Nanobody variants against a Bacillus DnaD domain-containing protein

Target, a DnaD domain-containing protein from Bacillus (possibly a single domain of it): MEKLEEYICTLSSKGFKLGEEAIGFIYFGKEMTSAPDWIANIAIECTLKAQRRFDGGFYVSLLETLMNNKVSSRKEAYYLMKEYGIQVS

Starting nanobody, numbered sequentially rather than by an antibody scheme: DVQLVESGGGLVQPGGSLRLSCAASGFTSSIDVMGWFRQAPGKEREFIGSIEVGSGRPFYAVSEKGRFTISRDNSKNTLYLQMNSLRPEDTAVYYCAAGLGGGPHGYEGYWGQGTLVTVSS

The two are predicted to dock like this:
């Protein structure tokens, strides 16, 4: 699975640069929810797709949703996002 | 020895207000983010909101409906949570959290011990 640092670099290479403020908050949310990198990556992706910008509160809410529902795969995570009405496309 | 110490919790009537404080000390690297979480009896811990220390920009949980205001005193490294129009469902242990970047172990998170808020008629 892609590490969080690698995913952030991937976003930058595709022209979506996250400032130091956003990156710091990404790590804060991940640390405080005990989320693994792959869940954090999905939460970031879904936040950017849904909000067209990084929204820290939205990001943490997605992290909490994913962790509390104990998702075990990327497929399950995306299904949950759609089921809760969160746009992923 | 990093310490986050919450205070200001207690018993309050529905519709009342309460101000929580969190004093941060013992930090050897810059505090990046400070925030509030809570955990109601039998529930998972949930995010309330946070402040980016450098910018002072607050971020609130999606579910937050404007009854709570987060602020910070830069000179004292003290985080505040102003809670208004309290309801019985706000009964929870409220936790202060801090995230530090640039430390010897990468990004590190710290929790306070929590302060109990009980809203009961």
């Amino acid at each position: 699975m892609e590490k969080l640092e690698e995913y952030i670099c991937t976003l930058s290479s595709k022209g979506f640069k996250l400032g130091e403020e956003a990156i710091g908050f990404i790590y804060f949310g991940k640390e405080m929810t005990s989320a693994p990198d792959w869940i954090a990556n999905i939460a970031i992706e879904c936040t950017l797709k849904a909000q067209r910008r990084f929204d820290g509160g939205f990001y943490v809410s997605l992290l909490e949703t994913l962790m509390n529902n104990k998702v075990s795969s990327r497929k399950e995570a995306y299904y949950l996002m759609k089921e809760y009405g969160i746009q992923v496309s | 020895d990093v310490q986050l110490v919450e205070s200001g919790g207690g018993l309050v009537q529905p519709g009342g207000s309460l101000r929580l404080s969190c004093a941060a000390s013992g930090f050897t690297s810059s505090i990046d983010v400070m925030g509030w979480f809570r955990q109601a009896p039998g529930k998972e811990r949930e995010f309330i909101g946070s402040i980016e220390v450098g910018s002072g920009r607050p971020f609130y949980a999606v579910s937050e409906k404007g009854r709570f205001t987060i602020s910070r005193d830069n000179s004292k490294n003290t985080l505040y949570l102003q809670m208004n129009s309290l309801r019985p469902e706000d009964t929870a242990v409220y936790y202060c959290a801090a995230g530090l970047g640039g430390g010897p172990h990468g990004y590190e998170g710290y929790w306070g011990q929590g302060t109990l808020v009980t809203v009961s008629s």

All structures and shifts in binding described here were predicted by computation, and none was measured.

Round 1. The binder changes p.Val33Phe/p.Ser50Ile/p.Glu52Phe ranked far lower than the starting design, which remained the reference. Binder Val33 in CDR1 had rested against target Phe25 and Phe28, with Ser50 in CDR2 grazing the same rings, while binder Glu52 lay against the like-charged target Glu21. The variant could not be placed on the target with confidence. Enlarging three neighbouring side chains may have crowded this aromatic patch, but their effects could not be separated.

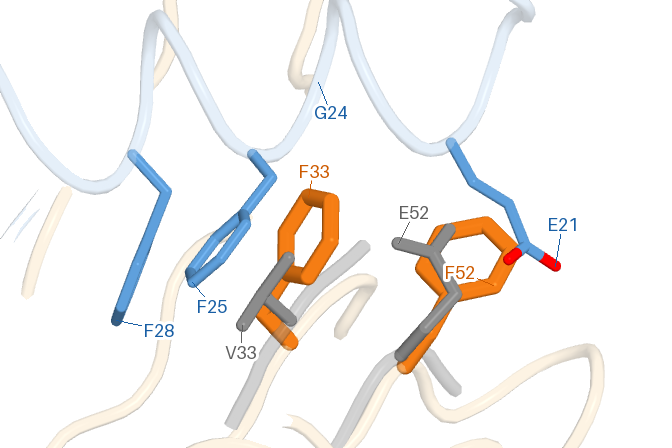
Binder p.Val33Phe/p.Glu52Phe, with old side chains in gray, new ones in orange, and target Glu21, Gly24, Phe25 and Phe28 in blue. The close-ups each come from a single predicted structure, whose polar contacts are dashed; the text goes by what most predictions agree on, which may be fewer bonds.

Round 2. With p.Gly101Arg in CDR3, the nanobody was more likely to bind, by the model. Glycine had made no lasting contact, whereas arginine formed a salt bridge with target Glu20 and a hydrogen bond to its backbone. A long, positive side chain apparently brought this acidic helical residue within reach of the loop. The variant became the reference.

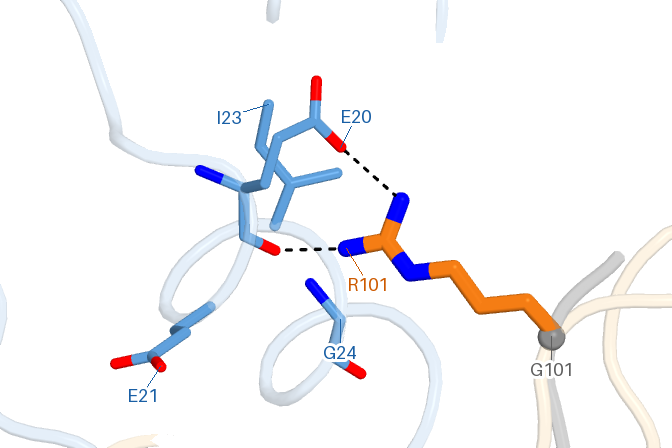
Binder p.Gly101Arg with target Glu20, Glu21, Ile23 and Gly24.

Round 3. The CDR1 change p.Gly35Lys was predicted to destabilize the complex severely and was dropped. Binder Gly35 had only brushed target Phe28, and with lysine there was no reliable binding geometry. Glycine fits where a side chain cannot, so lysine probably forced both bulk and charge into a tight space beside the ring.

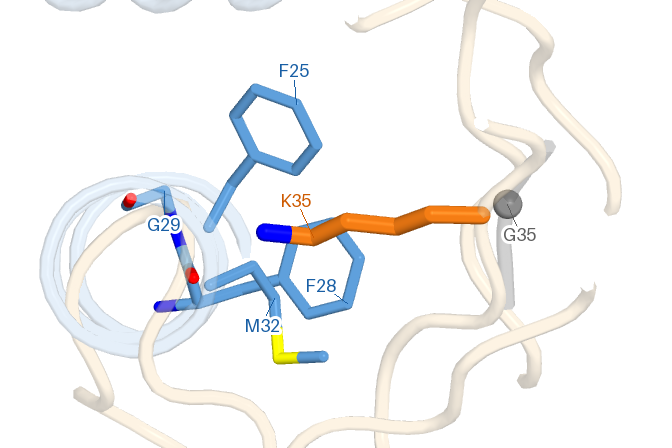
Binder p.Gly35Lys, laid onto the reference pose, with target Phe25, Phe28 and Met32.

Round 4. The combination p.Val33Pro/p.Ser50Met/p.Glu52Arg ranked far below the reference and was not kept. Beforehand, binder Val33 had packed against target Phe25 and Phe28, Ser50 had skimmed Phe25, and Glu52 had faced target Glu21. Afterwards the docking was uncertain. Arginine should complement that glutamate, but proline might have distorted CDR1, or methionine might have been too large. The round did not judge any one change alone.

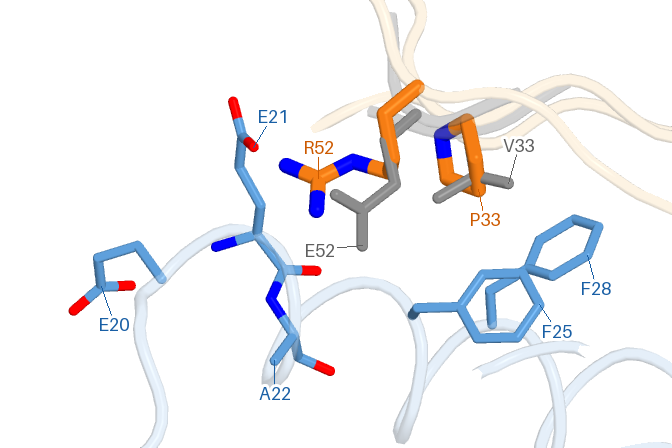
Binder p.Val33Pro/p.Glu52Arg, superimposed on the reference pose, with target Glu21, Phe25 and Phe28.

Round 5. By the model, p.Gly99Asn in CDR3 made binding less likely, so the reference stood. Asparagine packed against target Phe28, which glycine had scarcely reached, and binder Ser50 also settled against that ring. However, binder Tyr107 lost its contact with Phe28, and binder Arg101 lost its hydrogen bond to the backbone of target Glu20. Filling one gap seems to have displaced more useful parts of the loop.

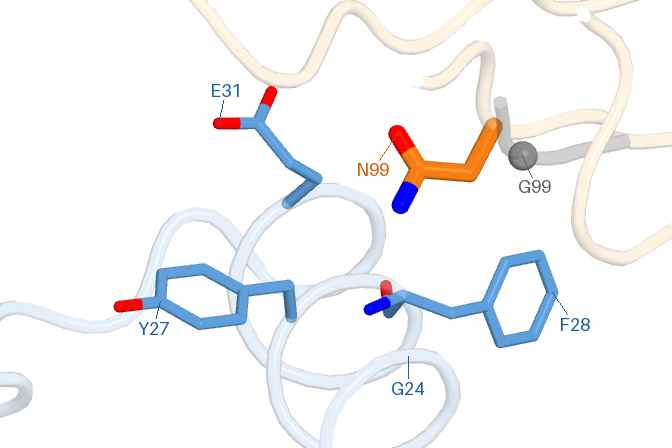
Binder p.Gly99Asn with target Gly24, Tyr27, Phe28 and Glu31.

Round 6. The CDR3 variant p.Tyr107His ranked much lower and was set aside. Binder Tyr107 had lain across target Tyr27, Phe28 and Glu31, but histidine retained only Tyr27. The hydrogen bond from binder Arg101 to the target Glu20 backbone also disappeared. The smaller, more polar ring was presumably a poor substitute for tyrosine along this stretch of helix.

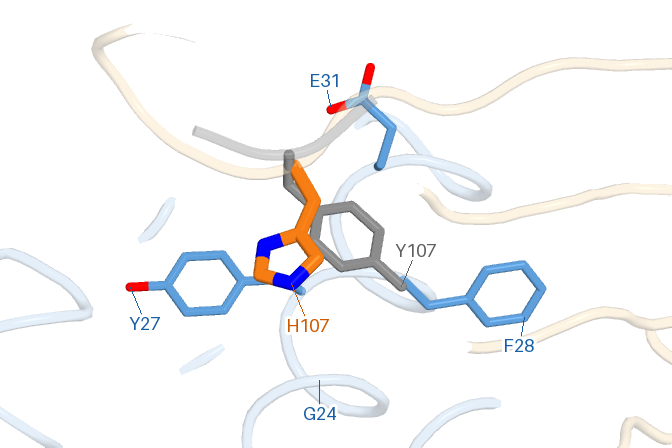
Binder p.Tyr107His beside target Tyr27, Phe28 and Glu31.

Round 7. At the same position, p.Tyr107Arg was predicted to destabilize the complex greatly, and tyrosine stayed. Arginine kept the packing against target Tyr27 but gave up Phe28 and Glu31. No salt bridge to Glu31 appeared, which suggests that a nearby opposite charge was not enough to hold a flexible side chain where the tyrosine had been.

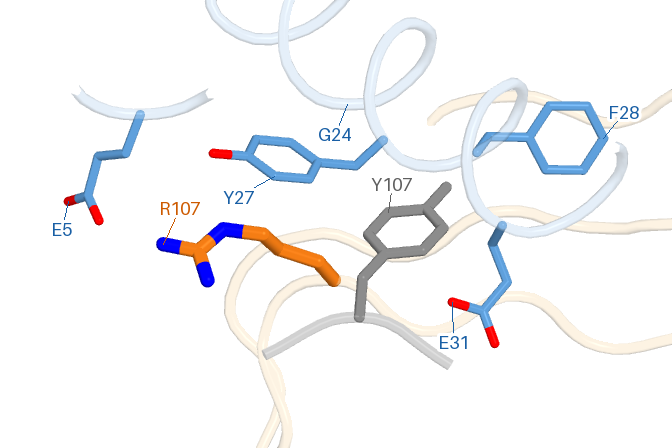
Binder p.Tyr107Arg with target Glu5, Tyr27, Phe28 and Glu31.

Round 8. A nanobody carrying p.Gly109Pro in CDR3 was far less likely to bind, by the model, and went no further. Binder Gly109 had lightly touched target Glu31 and Met32, and the proline variant had no dependable placement. The loop may need either the small size of glycine or the backbone angles it allows, and proline offers neither.

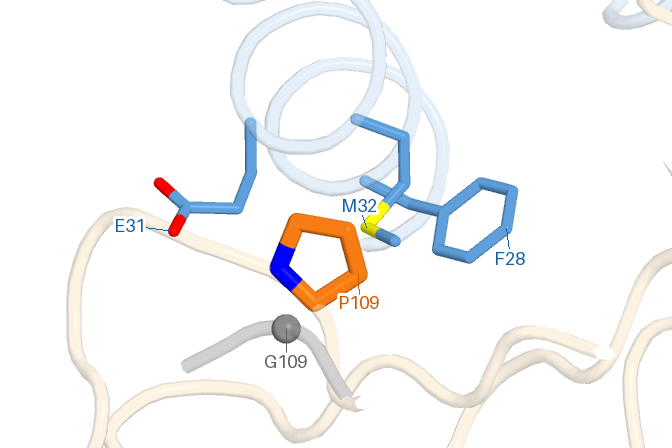
Binder p.Gly109Pro, laid onto the reference pose, with target Phe28, Glu31 and Met32.

Round 9. The change p.Ala97Met, at the base of CDR3, ranked far lower and was discarded. The methyl group of binder Ala97 had sat against target Phe28, whereas methionine yielded no trustworthy complex. Although methionine often suits aromatic neighbours, alanine may already have filled the available room.

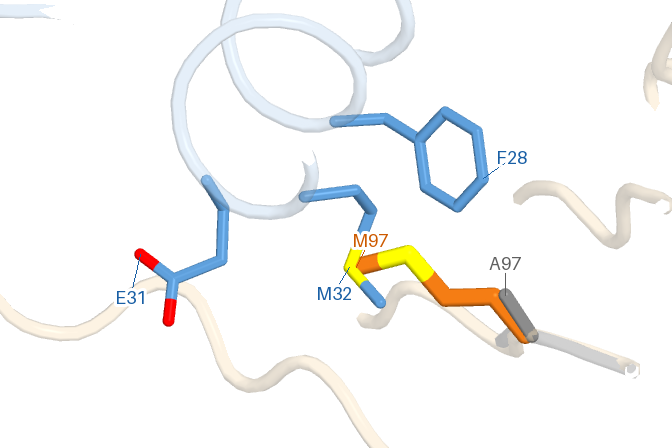
Binder p.Ala97Met, overlaid on the reference pose, with target Phe28, Glu31 and Met32.

Round 10. Together, p.Gly54Lys/p.Phe59Ser/p.Gly109Tyr were predicted to be strongly destabilizing, leaving the reference unchanged. In binder CDR2, Gly54 had lacked a steady partner and Phe59 had packed against target Phe25 and Gly56. Binder Gly109 had just reached target Glu31 and Met32. The position of the variant on the target was unresolved. Losing the ring at 59 and adding one at 109 were both plausible causes.

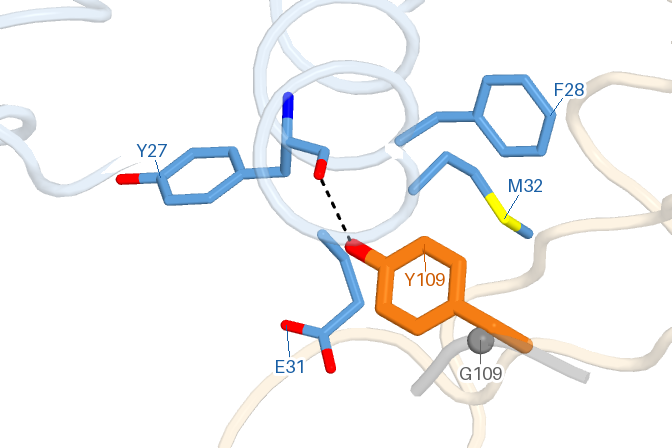
Binder p.Gly109Tyr with target Tyr27, Phe28, Glu31 and Met32.

Round 11. The CDR2 change p.Pro58Thr ranked higher and joined Arg101 in the reference. Neither proline nor threonine made a steady contact with the target, so the contacts did not explain the gain. An indirect effect is possible, since replacing proline frees the backbone between binder Arg57 and Phe59, both of which did meet the target.

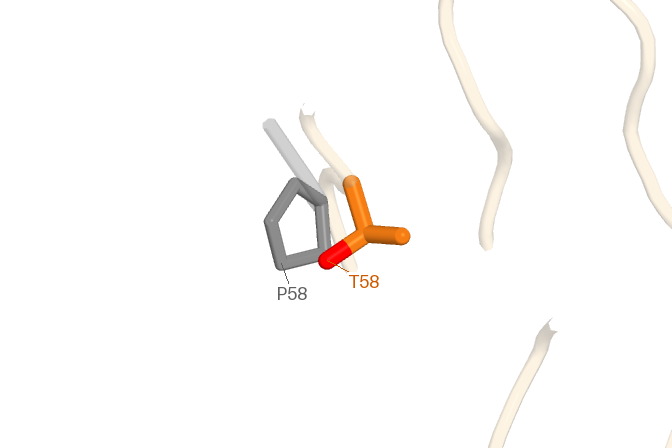
Binder p.Pro58Thr, with no target residue near enough to be drawn.

Round 12. With p.Ser50Val/p.Ser55Thr/p.Arg101Ile, binding became much less likely, by the model, and the reference was retained. Binder Ser50 had grazed target Phe25 and Phe28, binder Ser55 had grazed target Glu21, and binder Arg101 had donated a hydrogen bond to the target Glu20 backbone. No convincing arrangement emerged for the variant. An isoleucine side chain cannot supply that bond, although branching at 50 or 55 could also have contributed.

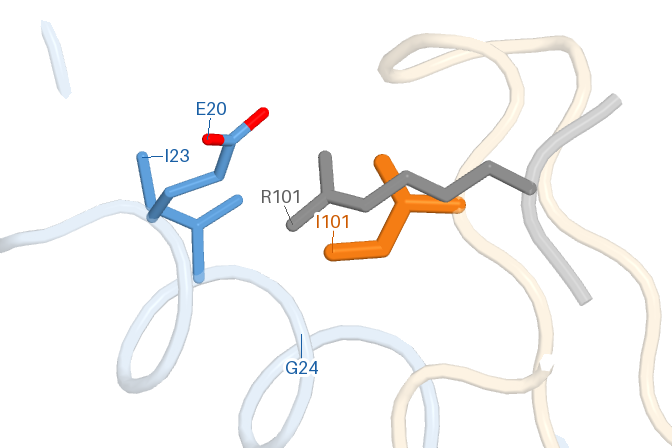
Binder p.Arg101Ile with target Glu20, Ile23 and Gly24.

Round 13. The set p.Val33Leu/p.Arg57Tyr/p.Tyr107Leu ranked far lower and was not carried forward. It replaced the binder residues that had packed against target Phe25 and Phe28 (Val33), formed a salt bridge with target Glu21 (Arg57), and covered target Tyr27, Phe28 and Glu31 (Tyr107). The new contacts could not be assigned reliably. Given rounds 6 and 7, losing Tyr107 might have been sufficient, and removing the positive charge may have added to the cost.

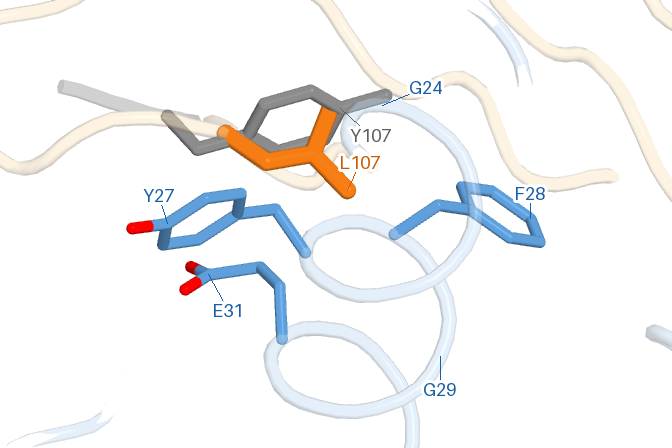
Binder p.Tyr107Leu, laid onto the reference pose, with target Tyr27, Phe28 and Glu31.

Round 14. For p.Tyr107Ser, the prediction was a large destabilization, and the change was rejected. Like histidine and arginine, serine touched target Tyr27 but no longer packed against Phe28 or Glu31. A hydroxyl on a short side chain apparently could not stand in for one carried on an aromatic ring.

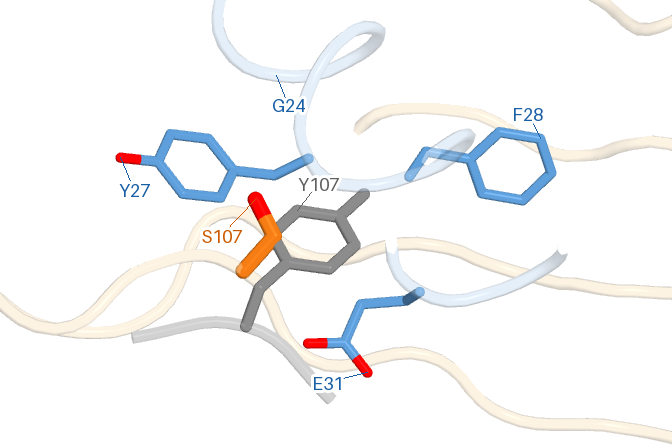
Binder p.Tyr107Ser with target Gly24, Tyr27, Phe28 and Glu31.

Round 15. The combination p.Val33Tyr/p.Glu52Arg/p.Ser55Asn was predicted to stabilize the complex, and all three changes entered the reference. Binder Tyr33 kept valine's packing against target Phe25 and Phe28, extended it to Gly24, and hydrogen-bonded to the backbone of Glu21. Binder Arg52 replaced a like-charge pairing with a salt bridge to Glu21, and Asn55 turned serine's glancing contact with that glutamate into a hydrogen bond. Elsewhere, binder Phe47 gained packing against target Phe25 and binder Phe59 against Glu21, while binder Val62 lost its packing against target Ser61. Better complementarity around Glu21 was a likely reason, though no single change could be credited. Arg52 had also been present in round 4, so its companions mattered.

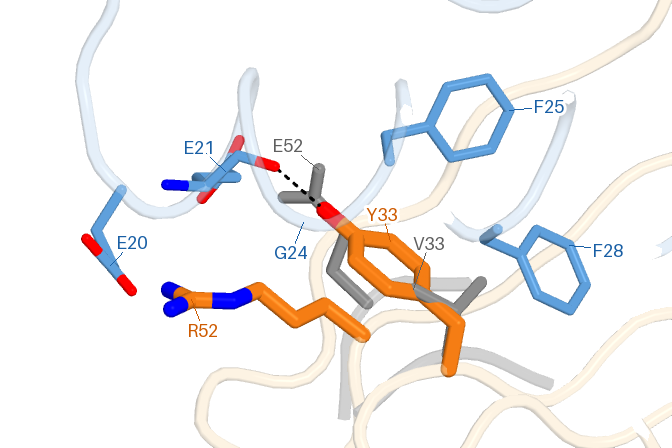
Binder p.Val33Tyr/p.Glu52Arg with target Glu21, Gly24, Phe25 and Phe28.

Round 16. The variant p.Arg57Lys/p.Tyr107Arg/p.Gly109Ser ranked far below the updated reference and was dropped. Binder Lys57 preserved the salt bridge to target Glu21 but lost arginine's packing there. Binder Arg107 held target Tyr27 without Phe28, and Ser109 touched target Glu31 and Met32 as faintly as glycine had. Because p.Tyr107Arg alone had been costly in round 7, it was the leading suspect.

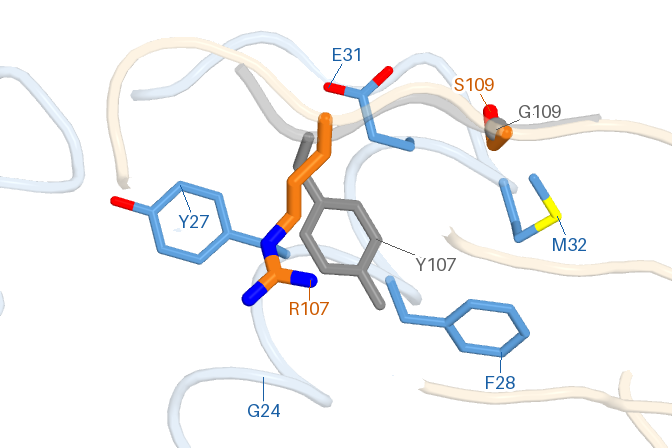
Binder p.Tyr107Arg/p.Gly109Ser with target Tyr27, Phe28, Glu31 and Met32.

Round 17. The change p.Tyr107Phe left the nanobody far less likely to bind, by the model, so tyrosine was kept. Phenylalanine maintained the packing against target Tyr27 and Phe28 and added Glu31, but binder Arg52 lost its salt bridge to target Glu21. Local packing therefore did not explain the drop. The tyrosine hydroxyl appeared to matter as well as the ring, although no hydrogen bond from it to the target was identified.

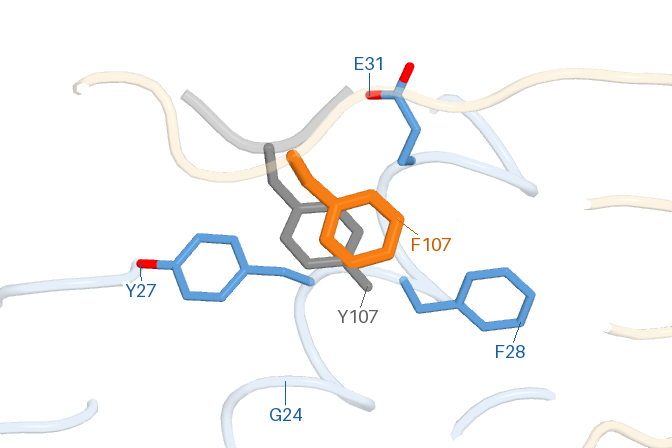
Binder p.Tyr107Phe beside target Tyr27, Phe28 and Glu31.

Round 18. In CDR3, p.Gly109Trp was predicted to destabilize the complex sharply and was not adopted. Glycine had made only slight contact with target Glu31 and Met32, and tryptophan left the binding mode undetermined. As with proline, the likely difficulty was limited space or a backbone shape that favors glycine.

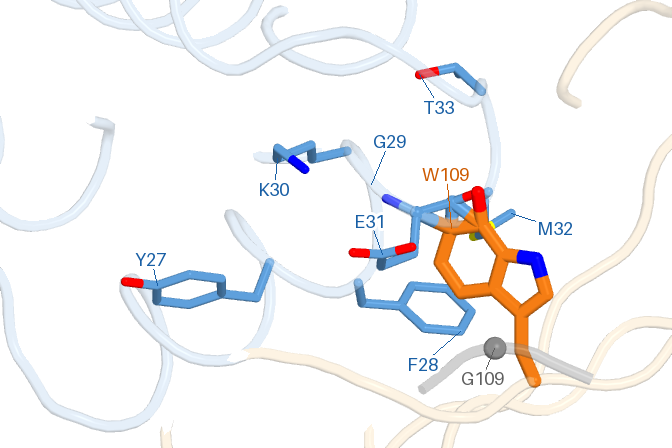
Binder p.Gly109Trp with target Tyr27, Phe28, Glu31 and Met32.

The best design overall was the reference from round 15, which carried p.Val33Tyr/p.Glu52Arg/p.Ser55Asn/p.Pro58Thr/p.Gly101Arg. It ranked far higher than the start, and its interface was predicted with confidence.

Final nanobody: DVQLVESGGGLVQPGGSLRLSCAASGFTSSIDYMGWFRQAPGKEREFIGSIRVGNGRTFYAVSEKGRFTISRDNSKNTLYLQMNSLRPEDTAVYYCAAGLRGGPHGYEGYWGQGTLVTVSS

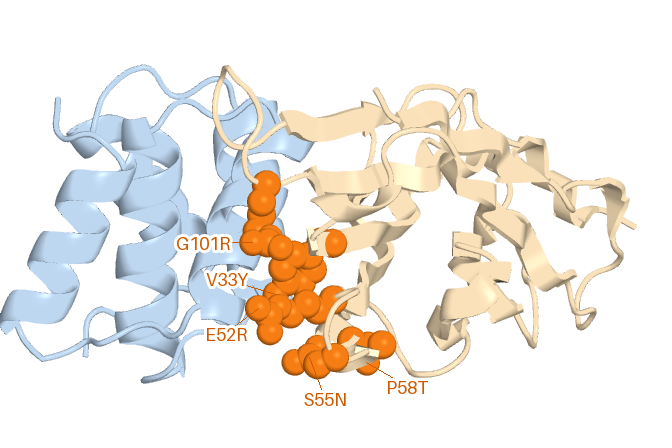
The whole final complex, with the target in pale blue, the binder in pale orange, and side chains that differ from the start as orange spheres.

Against this target, the predictions favor positive charges and hydrogen-bond donors around target Glu21, supplied by binder Arg52, Asn55 and Arg57, with Phe59 packed alongside. They favor tyrosines on the adjoining helical face, with binder Tyr33 over target Gly24, Phe25 and Phe28, and binder Tyr107 over target Tyr27 and Phe28. Support for Tyr33, Arg52 and Asn55 came only as a group. Binder Arg101 and Thr58 each helped separately, although the contacts of Arg101 with target Glu20 were not among those of the final interface and Thr58 had none.

Unchanged residues completed the modelled interface. Binder Ala97 met target Phe28 and, with framework Phe37 and Trp111, target Met32. Binder Phe47 packed against target Phe25 and Val60 and made a backbone hydrogen bond to Glu64, while binder Val62 and Glu44 met target Phe58 and Asn68, respectively. These framework positions were never varied, so their preferences remain untested.

The predictions disfavor replacing binder Tyr107, even with phenylalanine, and enlarging binder Gly35, Ala97, Gly99 or Gly109, where small residues appear to let the chains approach closely. Binder Ser50 is probably best left small too, although it was only changed in combinations. Overall, they favor a binder that complements the target's acidic Glu20 and Glu21, covers its aromatic patch with tyrosines, and stays compact elsewhere around Phe28 and Met32.